Scientist: The binder covers a mostly helical face of its target, along with a short stretch of strand at one end. The target is a RelE/ParE family toxin from a type II toxin-antitoxin system in Alphaproteobacteria, and the binder is an 80-residue minibinder.

Target sequence: MRTVVWSDAARRDYLDIIRYISEDDPFAADSVADRLDAAASRLAHMPTGRRGRIVGTYEKIVTGLPYIIAYAIGASPTGGEAVTILHVIMARVTGRLGAGQRSV

Starting binder: MTKKELKKRLKNMQNAHRLILLSLKIAKKFKIMDIETSGFSEKEKAKRIKAVEDTIAMLADAPRPIFEAGEAELKEAIAQ

Structure prediction before any mutation:
Amino acid sequence: MRTVVWSDAARRDYLDIIRYISEDDPFAADSVADRLDAAASRLAHMPTGRRGRIVGTYEKIVTGLPYIIAYAIGASPTGGEAVTILHVIMARVTGRLGAGQRSV
Amino acid sequence: MTKKELKKRLKNMQNAHRLILLSLKIAKKFKIMDIETSGFSEKEKAKRIKAVEDTIAMLADAPRPIFEAGEAELKEAIAQ
């Protein structure tokens, strides 16, 4: 089993997402926080993401939410392997790019 | 002030209180995660985690009387 580590940037992304949602619905924000935590925890057991935009990184779409977890796998500071969460980013669908990706 | 307006103020106060508690929950999570991934011994980790939990609990309790008083005032006004 891998250790999950959140980079400073990913923690900032996480907090920004939660604060944004909380403006309208703190209960929804709490639910999203739990789902992001669960998705990150699953990567410790089964890193099922696809190759990311930057060489050496991977991306996992968080099912049911418009967010992508970008991560890398490497050595843990305490031994073994770690999943380092690099960013949590909004999954954007640009009209033409979204349609183009369906064709590839 | 109408009951509708008072109920909206009550909801906003409750949402503000919940946001504070959620922010503390997240801060606790990351503070504990930093301790867990540190080079400290397991005994030292447990000591430091306990201190974080105690501090976060104290910070969660600090605003409670203010929110309880404000909620009580609004609930009384709604009942009239």

How do they fit together?

Colleague: Every structure and outcome here is computed, and none reflects a measured affinity. The binder's first helix runs from target P26 and F27, past I18 and Y14, to R11 and W6, with the acidic target residues D30, D34 and D37 alongside. Each step is compared with the parent, the best design so far.

Scientist: The first step swaps L to V at position 22 and K to Q at position 29. Does this variant bind less well than the parent?

Colleague: Yes, it is predicted to be worse. In the parent, binder L22 rests against target I18, A29 and D30, while binder K29 lies on Y14 and forms a salt bridge with D37. Valine has less reach and glutamine has no charge, so either could matter, but the variant has no reliable pose to inspect.

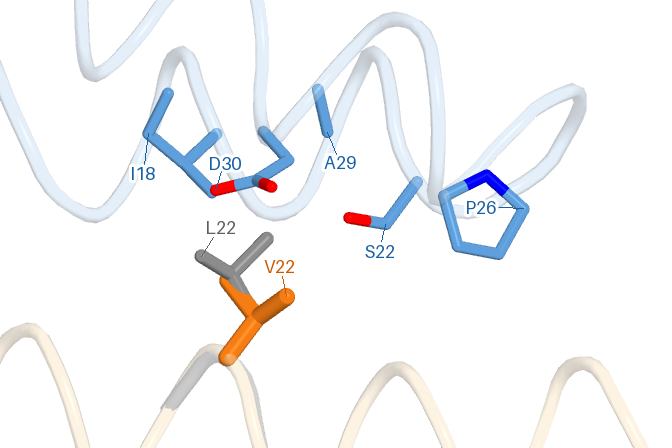
L to V at position 22, overlaid on the parent's pose near target I18, A29 and D30, with the old side chain gray, the new one orange and target residues blue. In every panel, a dashed line is a polar contact in that particular model; the text goes by what most predictions agree on, which may be fewer bonds.

Scientist: What happens to binding with F to Q at position 30 and D to Q at position 34?

Colleague: It probably deteriorates sharply. The parent's F30 nestles against target W6, R11 and Y14, and its D34 pairs with R11. The swaps remove an aromatic ring and a negative charge from the same patch. I can't apportion the loss, and the variant's placement is uncertain.

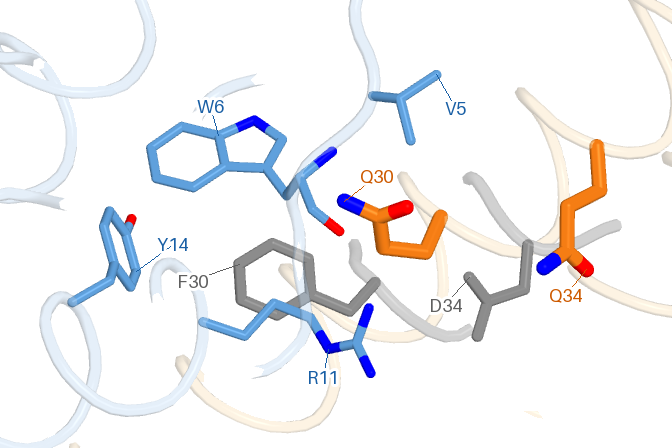
F to Q at position 30 and D to Q at position 34, with target W6, R11 and Y14.

Scientist: Does M to F at position 33 disrupt the association?

Colleague: Yes, in the prediction it does. Binder M33 touches target W6, and phenylalanine keeps that contact while also reaching V4 and V5. The extra contacts don't explain the decline, though a rigid ring may suit this strand less than a flexible chain.

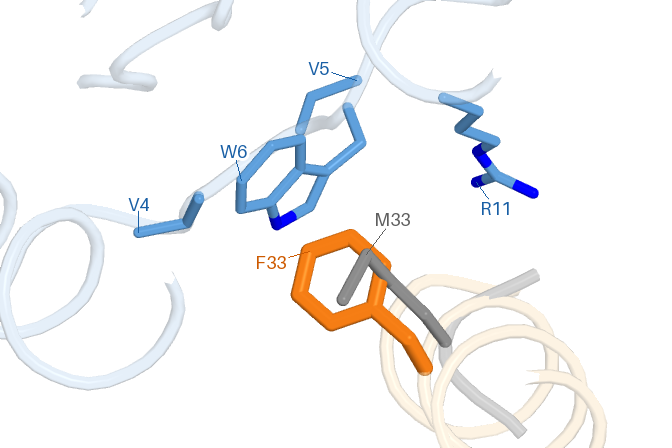
M to F at position 33, with target V4, V5, W6 and R11.

Scientist: Would K to M at position 29 with T to N at position 37 hurt the binder's grip?

Colleague: Yes, it is expected to weaken, and no dependable pose emerges. Methionine resembles lysine's hydrocarbon stem but cannot form the salt bridge to target D37. Binder T37 only grazes target T3, V5 and T78, so I suspect the missing charge, although the swaps aren't separated.

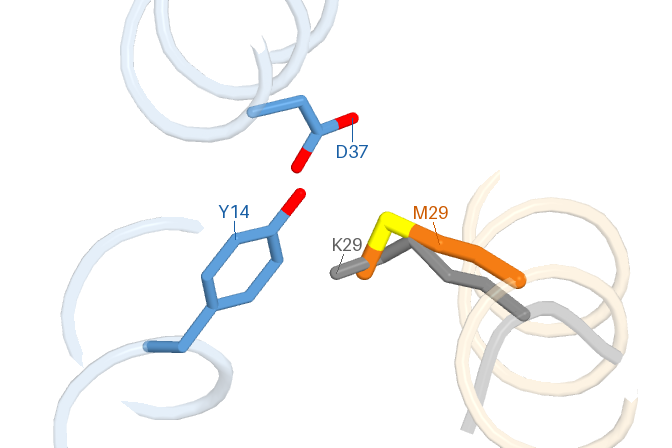
K to M at position 29, with target Y14 and D37.

Scientist: How would you characterise the impact of R to F at position 18 plus F to Y at position 30?

Colleague: The modelled bound state is strongly destabilised. The parent's R18 lies against target P26 and F27. Tyrosine at 30 keeps the ring but adds a hydroxyl, which might be hard to accommodate among target W6, R11 and Y14. With paired swaps and an unresolved pose, that remains a guess.

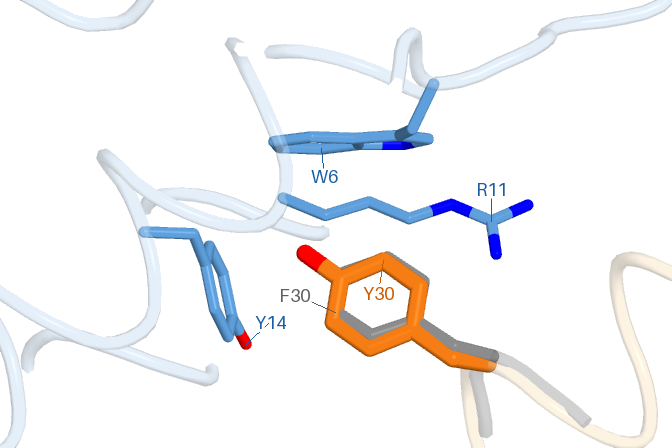
F to Y at position 30, with target W6, R11 and Y14.

Scientist: Could R to I at position 18, on its own, boost binding?

Colleague: Yes, the prediction is that it does, so this variant becomes the parent. Isoleucine stays on target P26 but no longer reaches F27, so the contacts don't account for the gain. Perhaps a shorter, uncharged side chain sits more comfortably beside those nonpolar rings.

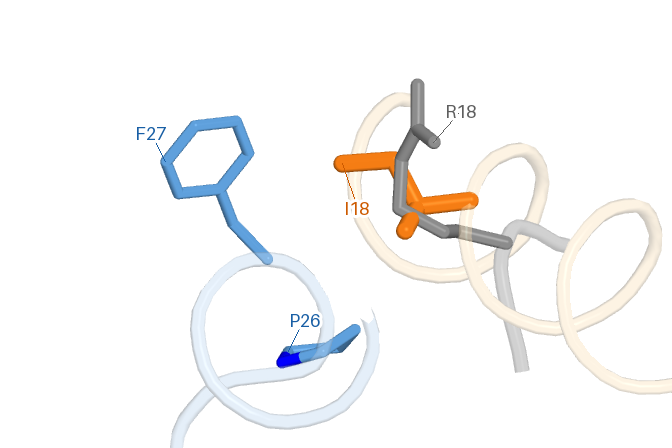
R to I at position 18, with target P26 and F27.

Scientist: Is a variant with F to L at position 30 worse than this new parent?

Colleague: Yes, its computed binding is weaker. Leucine touches target R11 and L15 but gives up W6 and Y14, and binder I26 also loses Y14. New contacts from binder I18 to target D30 and binder M33 to target R11 apparently don't compensate. I infer that this patch needs the broad, flat ring as well as hydrophobicity.

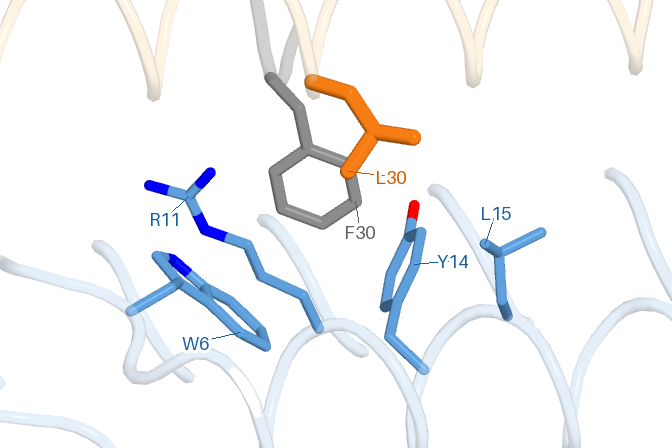
F to L at position 30, with target W6, R11, Y14 and L15.

Scientist: What happens when the binder carries L to K at position 19 and K to V at position 25?

Colleague: Predicted binding falls steeply, leaving no trustworthy pose. The parent's L19 sits against target S22 and P26, and its K25 bridges to target D30 and D34. One swap puts a charge at a packing position, while the other removes a charge that complements the acidic flank. Either might be costly.

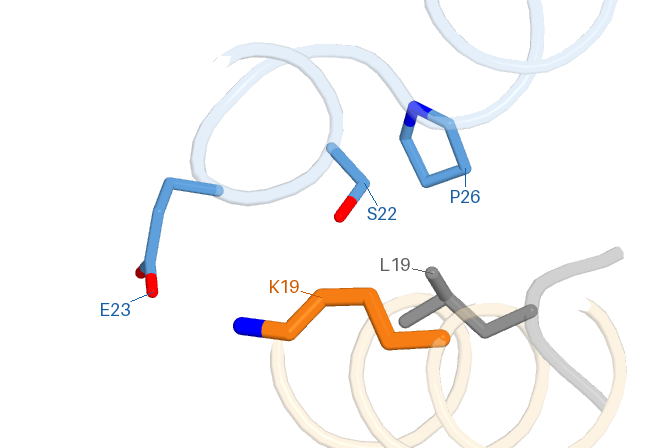
L to K at position 19, with target S22, E23 and P26.

Scientist: Does F to I at position 30 disrupt the association?

Colleague: Yes, severely, according to the prediction. Isoleucine merely brushes target L15, abandoning W6, R11 and Y14. Binder L22 loses target D30 and binder I26 loses Y14, despite new contacts from binder Q14, I18 and M33. Branching close to the backbone may leave isoleucine even less able than leucine to fill the ring's space.

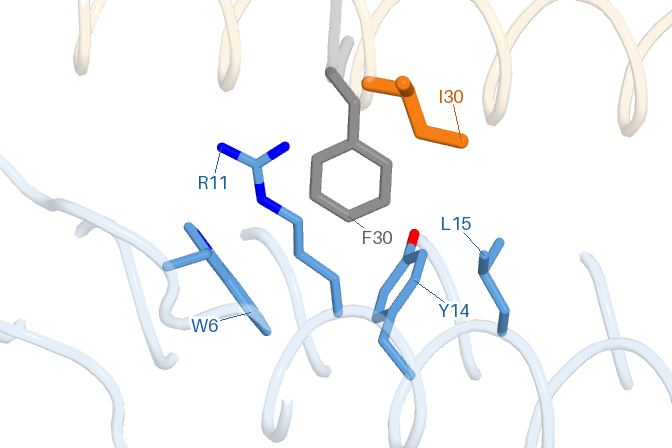
F to I at position 30, with target W6, R11, Y14 and L15.

Scientist: Would M to E at position 33 hurt the grip?

Colleague: No, modelled binding holds about steady, and the parent keeps its methionine. Glutamate still touches target W6, and adds contact with V5, a hydrogen bond to the W6 backbone and a salt bridge with R11. Those gains may just repay the cost of taking a charged group out of water.

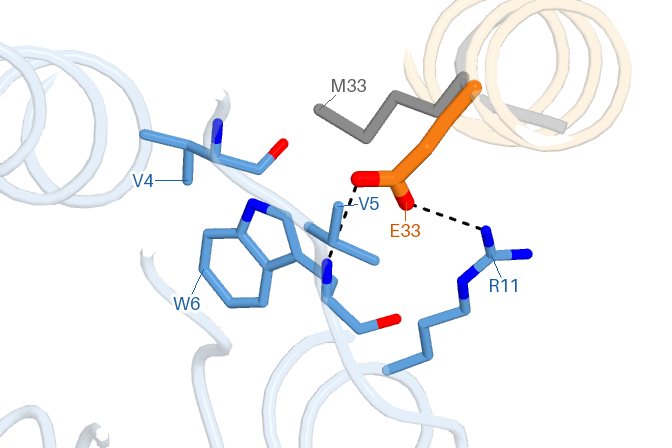
M to E at position 33, with target V4, V5, W6 and R11.

Scientist: What is the impact of L to F at position 22 on the bound state?

Colleague: It is predicted to be greatly destabilised. Phenylalanine retains target A29 and D30 but loses I18, which leucine reaches. The ring is just as nonpolar, so its shape is the likelier problem.

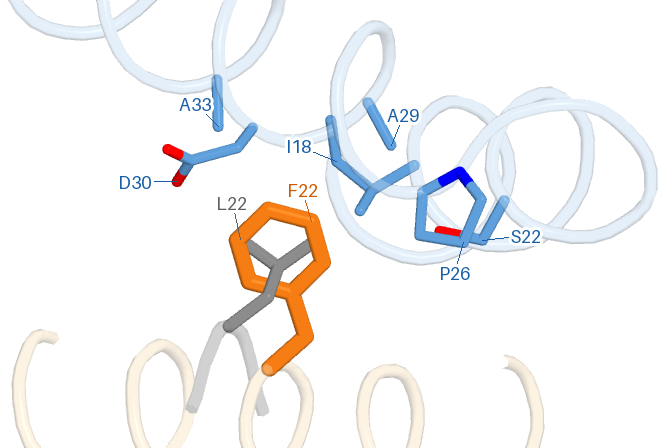
L to F at position 22, with target I18, A29, D30 and A33.

Scientist: Could L to Y at position 19 with D to A at position 34 boost binding?

Colleague: No, the pair is expected to reduce it. Tyrosine keeps target S22 and trades P26 for R19. Alanine makes no lasting contact, so the salt bridge to target R11 disappears, although binder K29 gains a hydrogen bond to target Y14. The lost bridge is a plausible cause, but tyrosine may contribute.

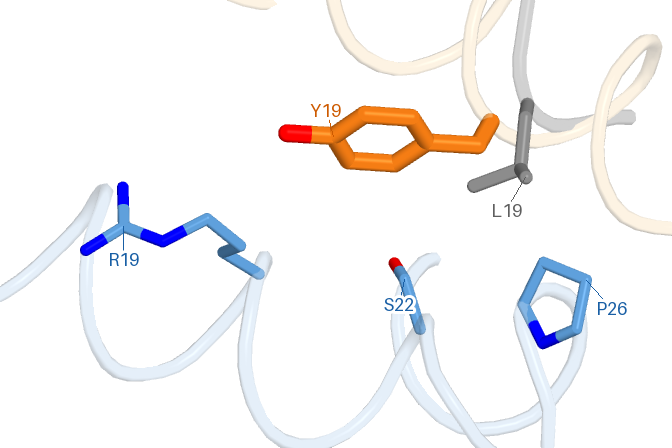
L to Y at position 19, with target R19, S22 and P26.

Scientist: Does a variant with K to R at position 29 bind less well than the parent?

Colleague: Yes, it comes out worse in the prediction. Arginine keeps the salt bridge to target D37 and adds another to target D34, but it leaves Y14. That suggests charge alone is insufficient, and that lysine's stem lying against the aromatic ring matters too.

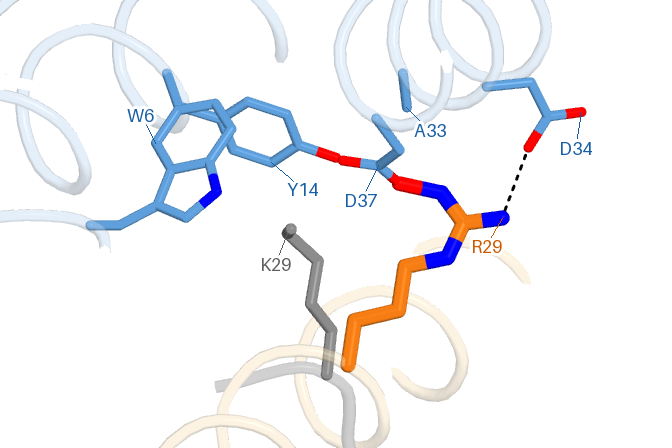
K to R at position 29, with target Y14, D34 and D37.

Scientist: What happens to binding with L to W at position 19?

Colleague: It probably stays level, so the parent is unchanged. Tryptophan exchanges leucine's contacts with target S22 and P26 for target I18 and R19. There seems to be room for a large ring to find other partners, without a net benefit.

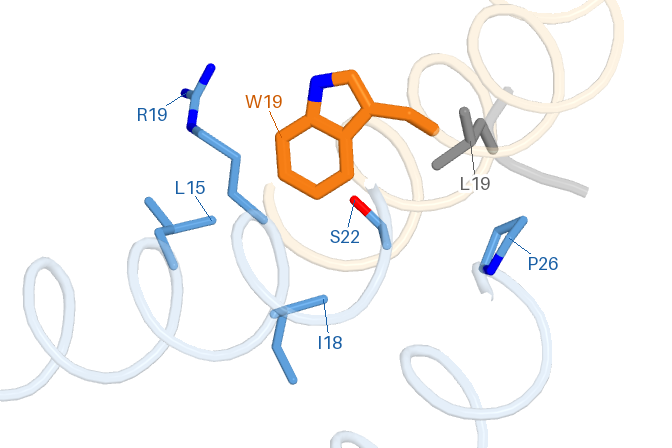
L to W at position 19, with target I18, R19, S22 and P26.

Scientist: Do I to Q at position 18 and E to K at position 53 disrupt the association?

Colleague: No, they are predicted to promote it, and both pass into the new parent. Isoleucine touches only target P26, whereas glutamine lies against P26 and F27 and hydrogen-bonds to target D30. A neutral chain with a polar tip suits that boundary between nonpolar and acidic surface. Position 53, on the binder's second helix, has no persistent target contact before or after, but its charge reversal could still contribute.

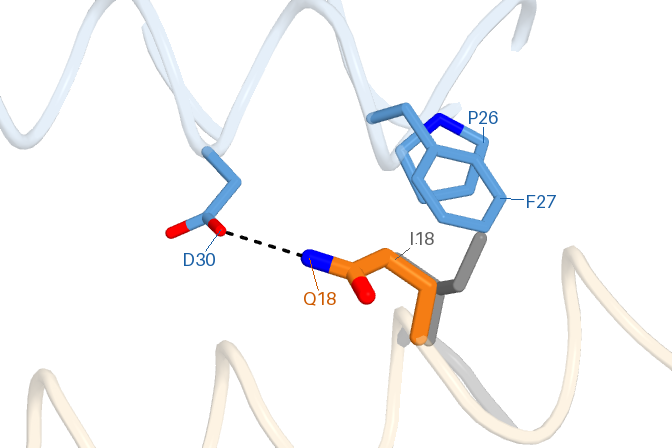
I to Q at position 18, with target P26, F27 and D30.

Scientist: Would L to H at position 22 with K to R at position 45 hurt the grip?

Colleague: Yes, computed binding weakens greatly. Histidine keeps target I18 and D30, trades A29 for P26, and hydrogen-bonds to S22 and D30. Meanwhile binder Q18 loses F27 and its hydrogen bond to D30, and binder K25 loses its bridge to D30. Binder N15, L19 and I26 pick up contacts, while arginine at 45 loses lysine's faint touch on target T78. Histidine may be displacing its neighbours' interactions, though it isn't tested alone.

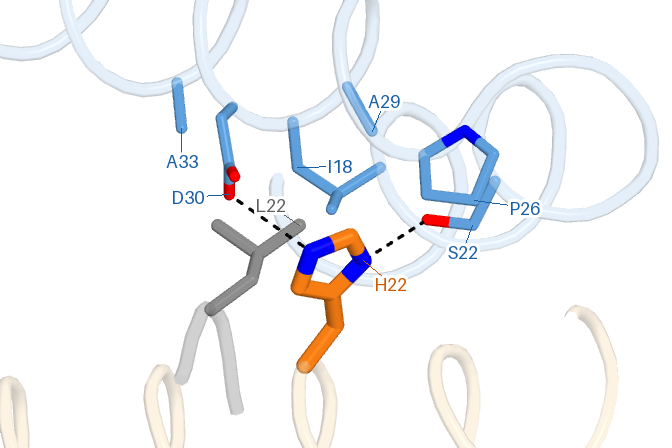
L to H at position 22, with target I18, S22, P26, A29 and D30.

Scientist: Which design comes out best overall?

Colleague: The one that differs from the start by R to Q at position 18 and E to K at position 53. Its predicted binding is far better than the starting design's, and its interface is modelled with confidence.

Final binder: MTKKELKKRLKNMQNAHQLILLSLKIAKKFKIMDIETSGFSEKEKAKRIKAVKDTIAMLADAPRPIFEAGEAELKEAIAQ

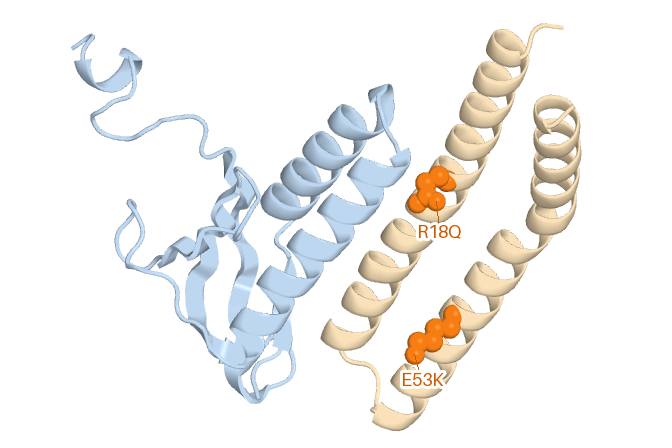
The final complex, with the target pale blue, the binder pale orange and the side chains that differ from the start as orange spheres.

Scientist: So what does this target want from a binder?

Colleague: The predictions favor a helix with closely fitted nonpolar side chains: binder F30 against target W6, R11, Y14 and L15, binder L22 against target I18, A29 and D30, and binder I26 between them on Y14 and I18. They disfavor leucine or isoleucine at 30 and phenylalanine at 22.

Along the flank, they favor lysine over arginine at binder 29, where it meets both Y14 and D37. Binder K25, facing target D30 and D34, and binder D34, facing R11, also look worth keeping, though that evidence comes from paired swaps. At binder 18 they favor an uncharged side chain, with glutamine reaching P26, F27 and D30 in the best design.

There is more latitude at binder 19, which accepts tryptophan, and at 33, which accepts glutamate but fares worse with phenylalanine. Above all, avoid giving up a well-fitted contact for extra bulk or another polar bond, since added contacts often fail to improve predicted binding here.